Scientist: The target is dihydroneopterin aldolase from a Deltaproteobacteria bacterium: MLTLVLSNISFRARHGATAAERRSLRRFEVDVEIDAVLRAAQSTDRLADTIDYRDIARVIIKVGKGKVHRLLEALARHMVDELAARIPAAAIRLEVRKLNPPGCPGRPLFAAVRLARTLRR

The starting design is a 63-residue minibinder: MEKIEIILKFKLPNTNDYGYLKLVITKKDGKTDVKVYPSDKEIKDLWKKNRKELLEFFKKFAF

The predicted pose of the binder on its target:
Amino acid sequence: MLTLVLSNISFRARHGATAAERRSLRRFEVDVEIDAVLRAAQSTDRLADTIDYRDIARVIIKVGKGKVHRLLEALARHMVDELAARIPAAAIRLEVRKLNPPGCPGRPLFAAVRLARTLRR
Amino acid sequence: MEKIEIILKFKLPNTNDYGYLKLVITKKDGKTDVKVYPSDKEIKDLWKKNRKELLEFFKKFAF
Repeated sequence: MLTLVLSNISFRARHGATAAERRSLRRFEVDVEIDAVLRAAQSTDRLADTIDYRDIARVIIKVGKGKVHRLLEALARHMVDELAARIPAAAIRLEVRKLNPPGCPGRPLFAAVRLARTLRR
Repeated sequence: MEKIEIILKFKLPNTNDYGYLKLVITKKDGKTDVKVYPSDKEIKDLWKKNRKELLEFFKKFAF
């Protein structure tokens, strides 16, 4: 089993719970880990070549810059759904961070949703 | 099988350290259970002072 790690995939988007919030572009960051399910192989280099982590980044950015979501949980789930459809994975762990979220007591640097999905076999 | 966590990251005053407020969300039989884990006393105090507003933020922002 191979764990793929991509960190700090960044984009700007308008996801937000209120219409006023959705009028502003905000920075989002994504970290993702994927436990890829690989059958026994004769070469580790060939297994690595069959998994293109550029496609992982492209999926995340496409989802992140596409349909506007009200809830960060929904955005995270959409990303995990799309990744699970493309990669034979035992698990996907994804964190999406919304930087400088409006209207939060204490003015946090970010609010994030972590979604961990264990996939059935 | 999904596990969902919400994390807020704060810069702690007068330090180069960060504090975190984590919510762990469990959904069973149509019921949602939420557990809150402040990383330290400063974040625990922030949570206590702003409990209602933070709960509303979580429901509208990340949930």

Where do they meet?

Colleague: The binder's first strand pairs with the target's strand from Leu109 to Thr118. The binder's helix covers the target loop from Pro101 to Pro108 and reaches Leu72, near Glu73 and Arg77. All structures and binding outcomes here are computed by a model, not measured.

Scientist: The first variant changes the binder's methionine 1 to serine and phenylalanine 63 to glutamine. Met1 shares a backbone hydrogen bond with target Thr118, and Phe63 grazes target Leu71 and Glu73. What happens?

Colleague: Predicted affinity rises, making this the incumbent, the best design so far. Ser1 keeps the backbone bond, and Gln63 hydrogen-bonds to Glu73 through the backbone. Polar residues may suit these chain ends, though neither edit is isolated.

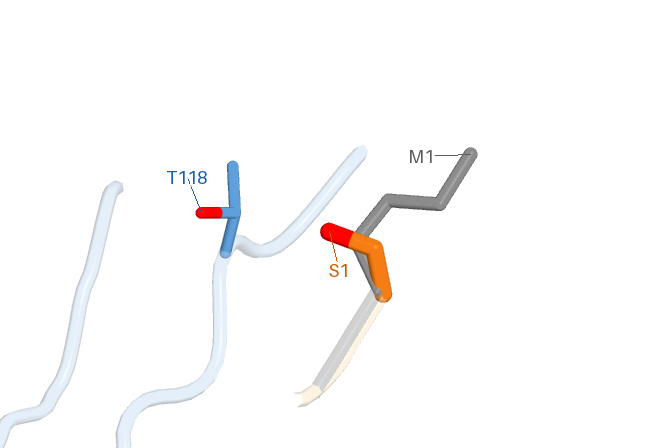
Methionine 1 to serine beside target Thr118, with the old side chain gray, the new one orange and target residues blue. Only one of the repeated predictions is pictured each time, with dashes for its possible hydrogen bonds; the text counts only contacts that most of the models share.

Scientist: Next, isoleucine 4 to valine, isoleucine 6 to leucine and lysine 27 to arginine. Ile4 rests against target Glu73, Ile6 skims Ala112 and Val113, and Lys27 hardly reaches Glu73.

Colleague: Predicted affinity rises again, and all three edits carry forward. Val4 stays against Glu73, Leu6 settles onto Val113, and Arg27 forms a salt bridge with Glu73, despite the target's positive Arg77 nearby. Closer hydrophobic packing and charge pairing could both contribute.

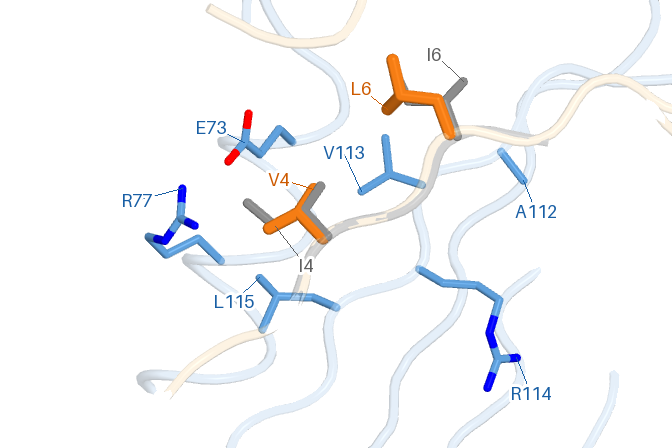
Isoleucine 4 to valine and isoleucine 6 to leucine, with target Glu73, Arg77 and Ala112 through Leu115.

Scientist: What about valine 4 to lysine with phenylalanine 57 to tyrosine? Val4 touches target Glu73, and Phe57 lies against Pro101, Gly103, Cys104 and Ala111.

Colleague: Predicted affinity falls, so the incumbent stays. Lys4 bridges to Glu73 but sits near Arg77, and the binder's Arg27 loses its own bridge. Tyr57 bonds to the target's Pro102 backbone while leaving Pro101 and Ala111. The lysine may simply trade one bridge for another and add repulsion.

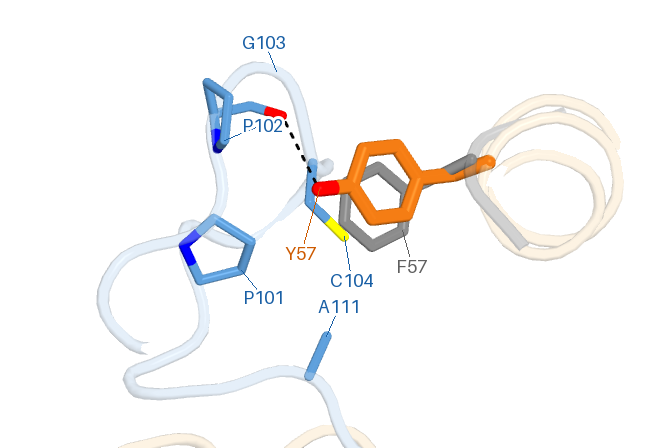
Phenylalanine 57 to tyrosine, with target Pro101 through Cys104 and Ala111.

Scientist: And phenylalanine 10 to tyrosine with alanine 62 to serine? Phe10 contacts target Gly106 and Pro108, while Ala62 contacts Glu73.

Colleague: Predicted affinity holds level, and neither edit is kept. Tyr10 bonds to the target's Pro105 backbone and reaches Arg107, and Ser62 bonds to Glu73. However, binder Phe61 loses its backbone bond with Leu72 and binder Leu46 leaves Gly106, possibly cancelling the gains.

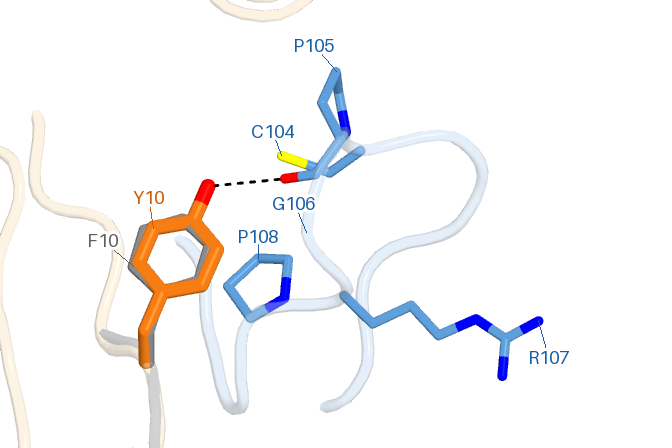
Phenylalanine 10 to tyrosine beside target Cys104 through Pro108.

Scientist: Take glutamate 2 to leucine with valine 4 to asparagine. Glu2 forms salt bridges with target Arg77 and Arg117 and touches Leu115, while Val4 meets Glu73.

Colleague: That brings a steep fall in predicted affinity. Leu2 keeps only Leu115, and Asn4 bonds to Glu73 and touches Leu115. The bridges are gone, but that need not be the cause, since asparagine also favors strands much less than valine does.

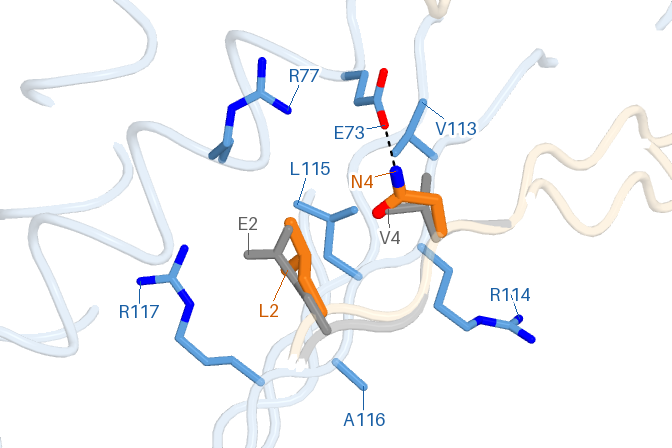
Glutamate 2 to leucine and valine 4 to asparagine, with target Glu73, Arg77 and Val113 through Arg117.

Scientist: How about glutamate 2 to aspartate, at those same target arginines, with asparagine 50 to leucine? Asn50 lies against target Pro105.

Colleague: Predicted affinity falls. Asp2 keeps the bridges but leaves Leu115, and Leu50 still meets Pro105. Binder Phe57 gains Pro105 and loses Ala111, while Leu46 loses Gly106, so the helix may sit less well.

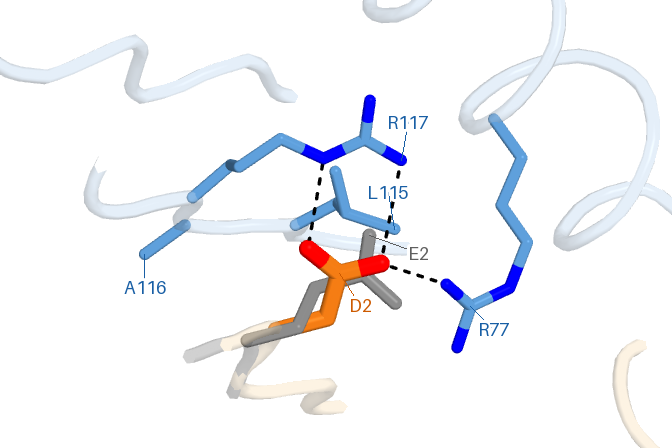
Glutamate 2 to aspartate, with target Arg77, Leu115 and Arg117.

Scientist: Now leucine 46 to arginine and phenylalanine 57 to alanine. Leu46 touches target Gly106, and Phe57 spans Pro101, Gly103, Cys104 and Ala111.

Colleague: Predicted affinity falls sharply. Arg46 only grazes Gly106, Ala57 scarcely reaches Cys104 and Pro105, and binder Asn50 leaves Pro105. Removing the ring probably opens a gap against the target loop, although the arginine may share responsibility.

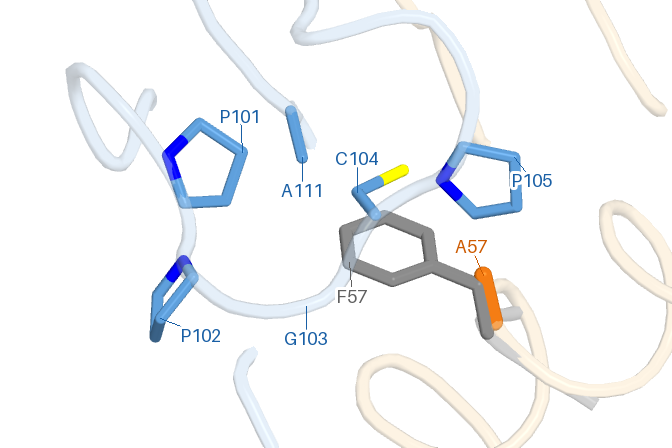
Phenylalanine 57 to alanine, with target Pro101 through Pro105 and Ala111.

Scientist: Suppose glutamate 2 to aspartate comes with glutamate 53 to lysine. Glu2 pairs with the target arginines, and Glu53 contacts target Pro105.

Colleague: Predicted affinity is about unchanged, and the incumbent stands. Asp2 and Lys53 preserve the old contacts, and an uncharged proline presumably cares little about a charge reversal. Aspartate looks tolerable here, which casts suspicion on Leu50 for the earlier fall.

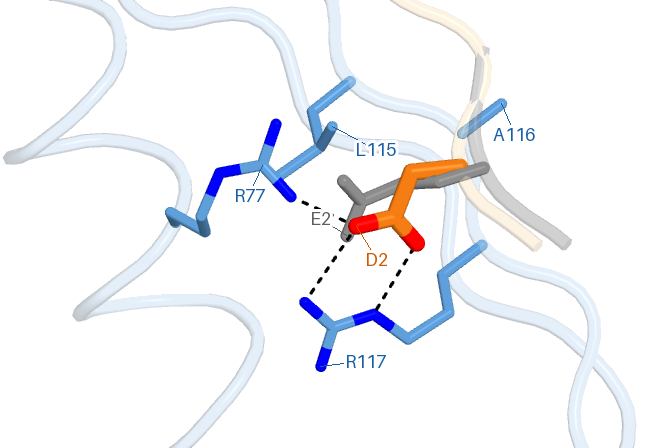
Glutamate 2 to aspartate beside target Arg77 and Leu115 through Arg117.

Scientist: What of glutamate 2 to glutamine with leucine 8 to arginine? Glu2 bridges to target Arg77 and Arg117, and Leu8 nestles against Pro108 and Ala111.

Colleague: The fall in predicted affinity is large. Gln2 swaps the bridges for a hydrogen bond to Arg117. Arg8 contacts Cys104, Pro108 and Ala111, while binder Phe57 loses Ala111. A long, charged side chain may crowd this nonpolar patch.

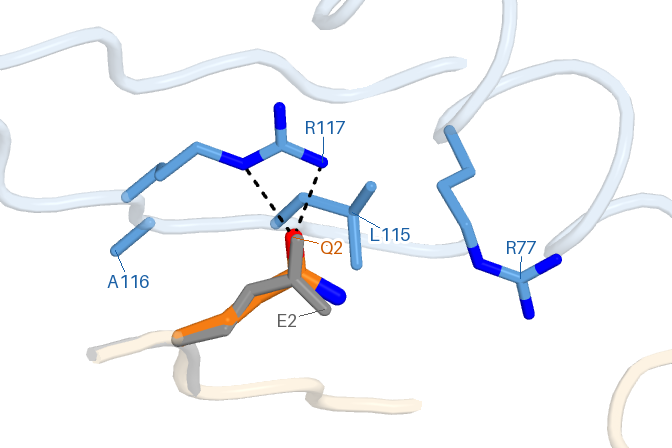
Glutamate 2 to glutamine, with target Arg77, Leu115 and Arg117.

Scientist: Then phenylalanine 10 to tyrosine with phenylalanine 61 to leucine? Phe10 meets target Gly106 and Pro108. Phe61 touches Leu72 and Ala111, with backbone bonds to Leu72 and Glu73.

Colleague: Predicted affinity rises, giving a new incumbent with both edits. Tyr10 again adds the Pro105 bond and Arg107 contact, and Leu46 again leaves Gly106, but Leu61 retains the old residue's contacts. Tyrosine brought no net gain alongside Ser62, so leucine may fit better, or the preserved Leu72 bond may let tyrosine's benefit show.

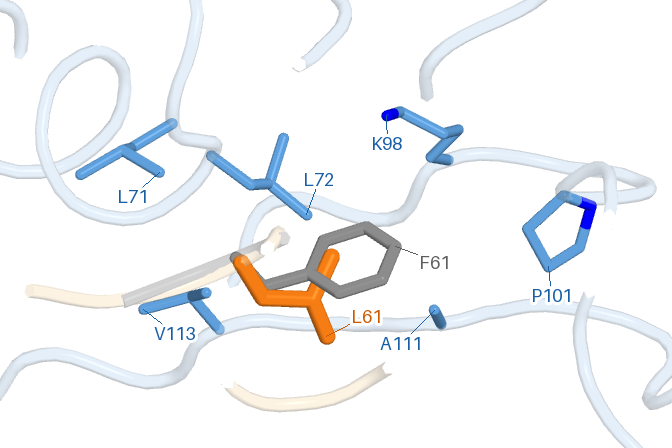
Phenylalanine 61 to leucine among target Leu71, Leu72, Lys98, Pro101, Ala111 and Val113.

Scientist: Consider lysine 3 to glutamate with tyrosine 10 to tryptophan. Lys3 pairs with target Ala116 through the backbone, and Tyr10 bonds to Pro105 while covering Gly106 through Pro108.

Colleague: Predicted affinity hardly moves, so the incumbent remains. Trp10 keeps the Pro105 bond but leaves Arg107. The binder's strand tip loosens: Glu3 loses Ala116, Ser1 loses Thr118, and Glu2 loses Arg117 and Leu115. That tip may contribute little.

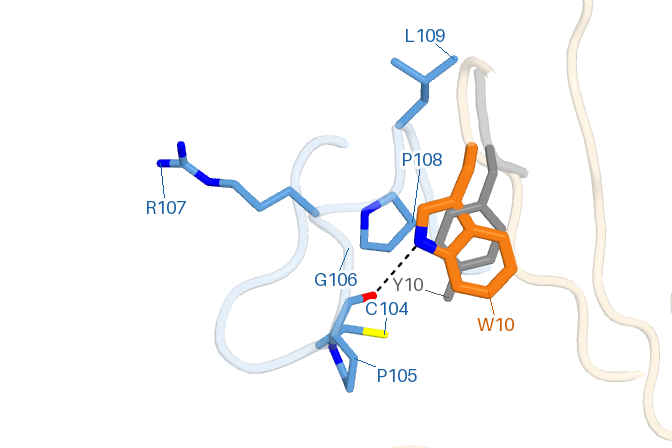
Tyrosine 10 to tryptophan beside target Cys104 through Leu109.

Scientist: Next are leucine 8 to threonine, asparagine 50 to isoleucine and glutamine 63 to histidine. Leu8 contacts target Cys104, Pro108 and Ala111, Asn50 touches Pro105, and Gln63 bonds to Glu73.

Colleague: Predicted affinity falls a long way, and the binder has no reliable modelled placement, so its contacts cannot explain why. Smaller, polar threonine might underfill the patch Leu8 occupies, but any of these edits could matter.

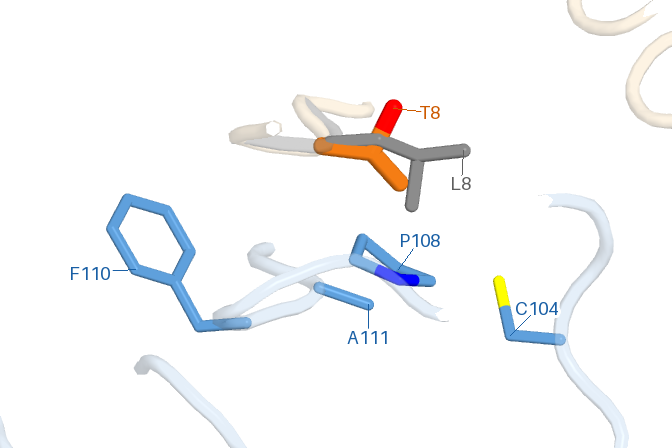
Leucine 8 to threonine, with target Cys104, Pro108, Phe110 and Ala111.

Scientist: And tyrosine 18 to leucine with lysine 60 to leucine? Tyr18 leans on target Leu109, and Lys60 on Ala17.

Colleague: There is no clear change in predicted affinity, and neither is adopted. Leu60 keeps Ala17, while Leu18 just brushes Leu109. Binder Lys9 loses its packing against Leu109 and Val4 leaves Glu73, suggesting these contacts are secondary.

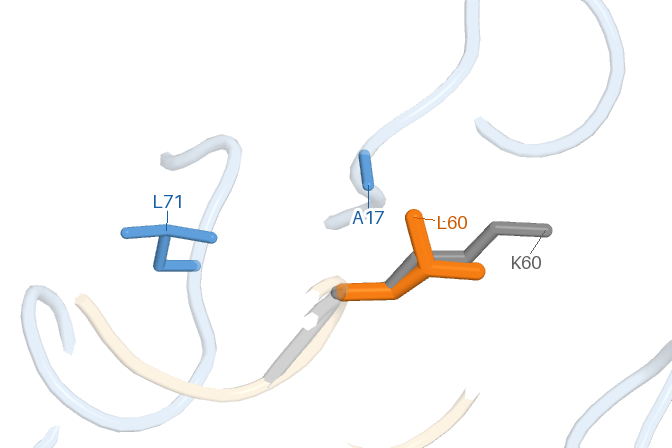
Lysine 60 to leucine near target Ala17 and Leu71.

Scientist: What follows from leucine 6 to tyrosine with glutamate 53 to phenylalanine? Leu6 sits on target Val113, and Glu53 on Pro105.

Colleague: A large fall in predicted affinity. Tyr6 keeps Val113 and bonds to Glu73, but binder Ala62 loses Glu73, and Phe53 nearly leaves Pro105. Tyrosine may be too bulky here despite its new bond, though phenylalanine's share is unknown.

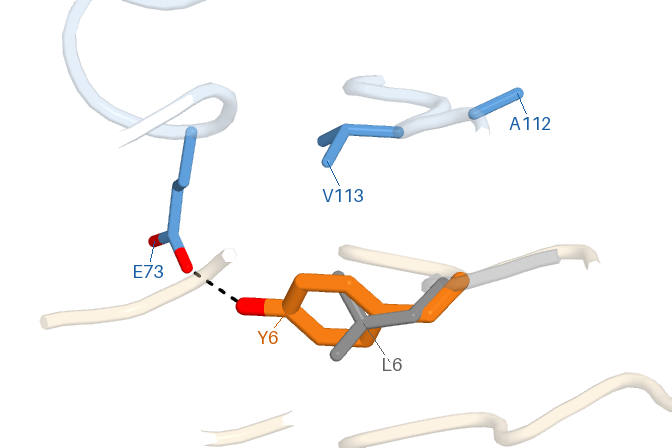
Leucine 6 to tyrosine, with target Glu73, Ala112 and Val113.

Scientist: How does lysine 3 to arginine fare with asparagine 50 to phenylalanine? Lys3 has its backbone bond to target Ala116, and Asn50 meets Pro105.

Colleague: Predicted affinity stays level, as do those contacts, and the incumbent holds. Position 50 accepts a large nonpolar ring, so hydrophobicity alone probably does not explain the falls with leucine or isoleucine there.

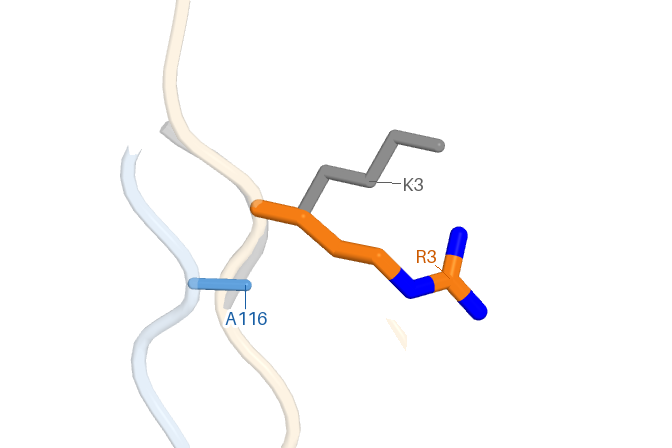
Lysine 3 to arginine beside target Ala116.

Scientist: What about isoleucine 7 to valine with lysine 9 to phenylalanine? Ile7 shares backbone bonding with target Ala112, and Lys9 with Leu109 and Phe110, which it also lies against.

Colleague: Predicted affinity is much the same, so neither carries forward. Those contacts persist, Val7 touches target Arg114, and binder Val4 leaves Glu73. These positions probably work mainly through the backbone.

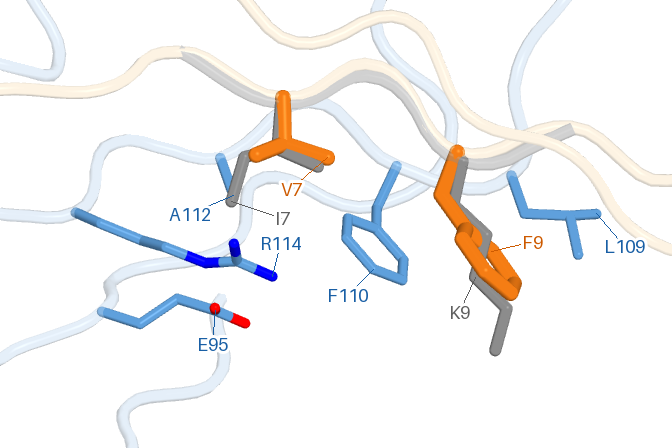
Lysine 9 to phenylalanine and isoleucine 7 to valine, with target Glu95, Leu109, Phe110, Ala112 and Arg114.

Scientist: Now glutamate 2 to alanine with lysine 9 to arginine. Glu2 contacts target Arg77, Leu115 and Arg117, and Lys9 contacts Leu109 and Phe110.

Colleague: Predicted affinity holds steady, leaving the incumbent in place. Arg9 keeps the backbone pairing, but Ala2 has no lasting contact, and binder Ser1 and Lys3 lose their backbone bonds. The Glu2 bridges thus appear dispensable, pointing toward Asn4 and Arg8 in the earlier steep falls.

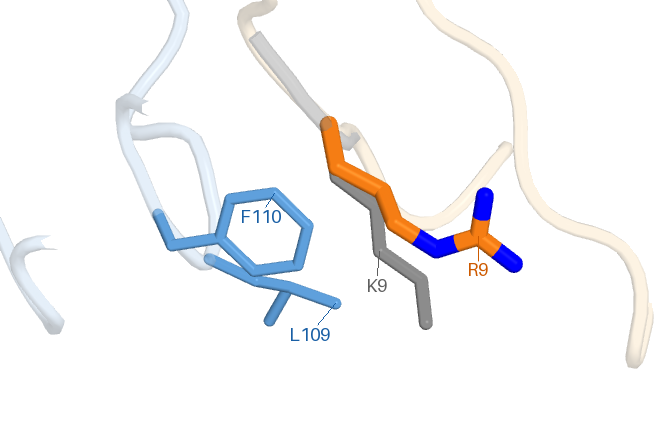
Lysine 9 to arginine beside target Leu109 and Phe110.

Scientist: And leucine 54 to phenylalanine with phenylalanine 57 to tyrosine? Leu54 touches target Pro105, and Phe57 covers Pro101, Gly103, Cys104 and Ala111.

Colleague: Predicted affinity shows little difference, and neither is kept. Phe54 stays on Pro105, which binder Glu53 leaves, and Tyr57 loses only Pro101. Either ring seems workable at 57, making Lys4 the likelier cause of the earlier fall.

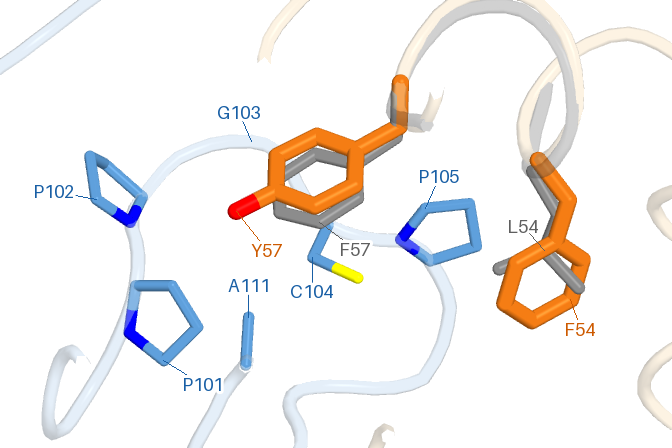
Phenylalanine 57 to tyrosine and leucine 54 to phenylalanine, with target Pro101 through Pro105 and Ala111.

Scientist: Which design is best overall?

Colleague: The incumbent, carrying Ser1, Val4, Leu6, Tyr10, Arg27, Leu61 and Gln63. Its modelled interface is confident, and its predicted affinity is far above the start: SEKVELILKYKLPNTNDYGYLKLVITRKDGKTDVKVYPSDKEIKDLWKKNRKELLEFFKKLAQ

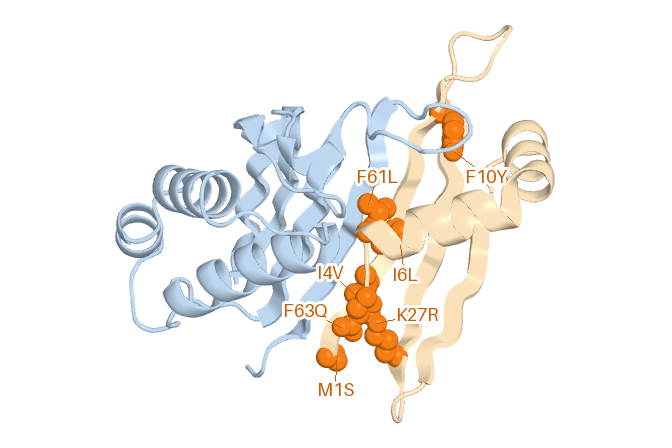
The final complex, with the target pale blue, the binder pale orange and side chains that differ from the start as orange spheres.

Scientist: So what does this target want from a binder?

Colleague: The predictions favor a strand pairing with target Leu109 through Arg114, with modest nonpolar side chains: valine at binder position 4 and leucine at 6 and 8. Against the target loop, they favor an aromatic at 57 and a ring that can donate a hydrogen bond at 10. Near target Leu72 and Glu73, they favor leucine at 61, arginine at 27 and preserved backbone bonds. Binder positions 3, 7, 9, 18 and 60 look permissive, and the acid at 2 looks optional.

Because edits come in groups, the cautions are inferences: avoid lysine or asparagine at 4, a bulky ring at 6, charged or small polar residues at 8, and shrinking 57. An added hydrogen bond or salt bridge does not guarantee higher predicted affinity.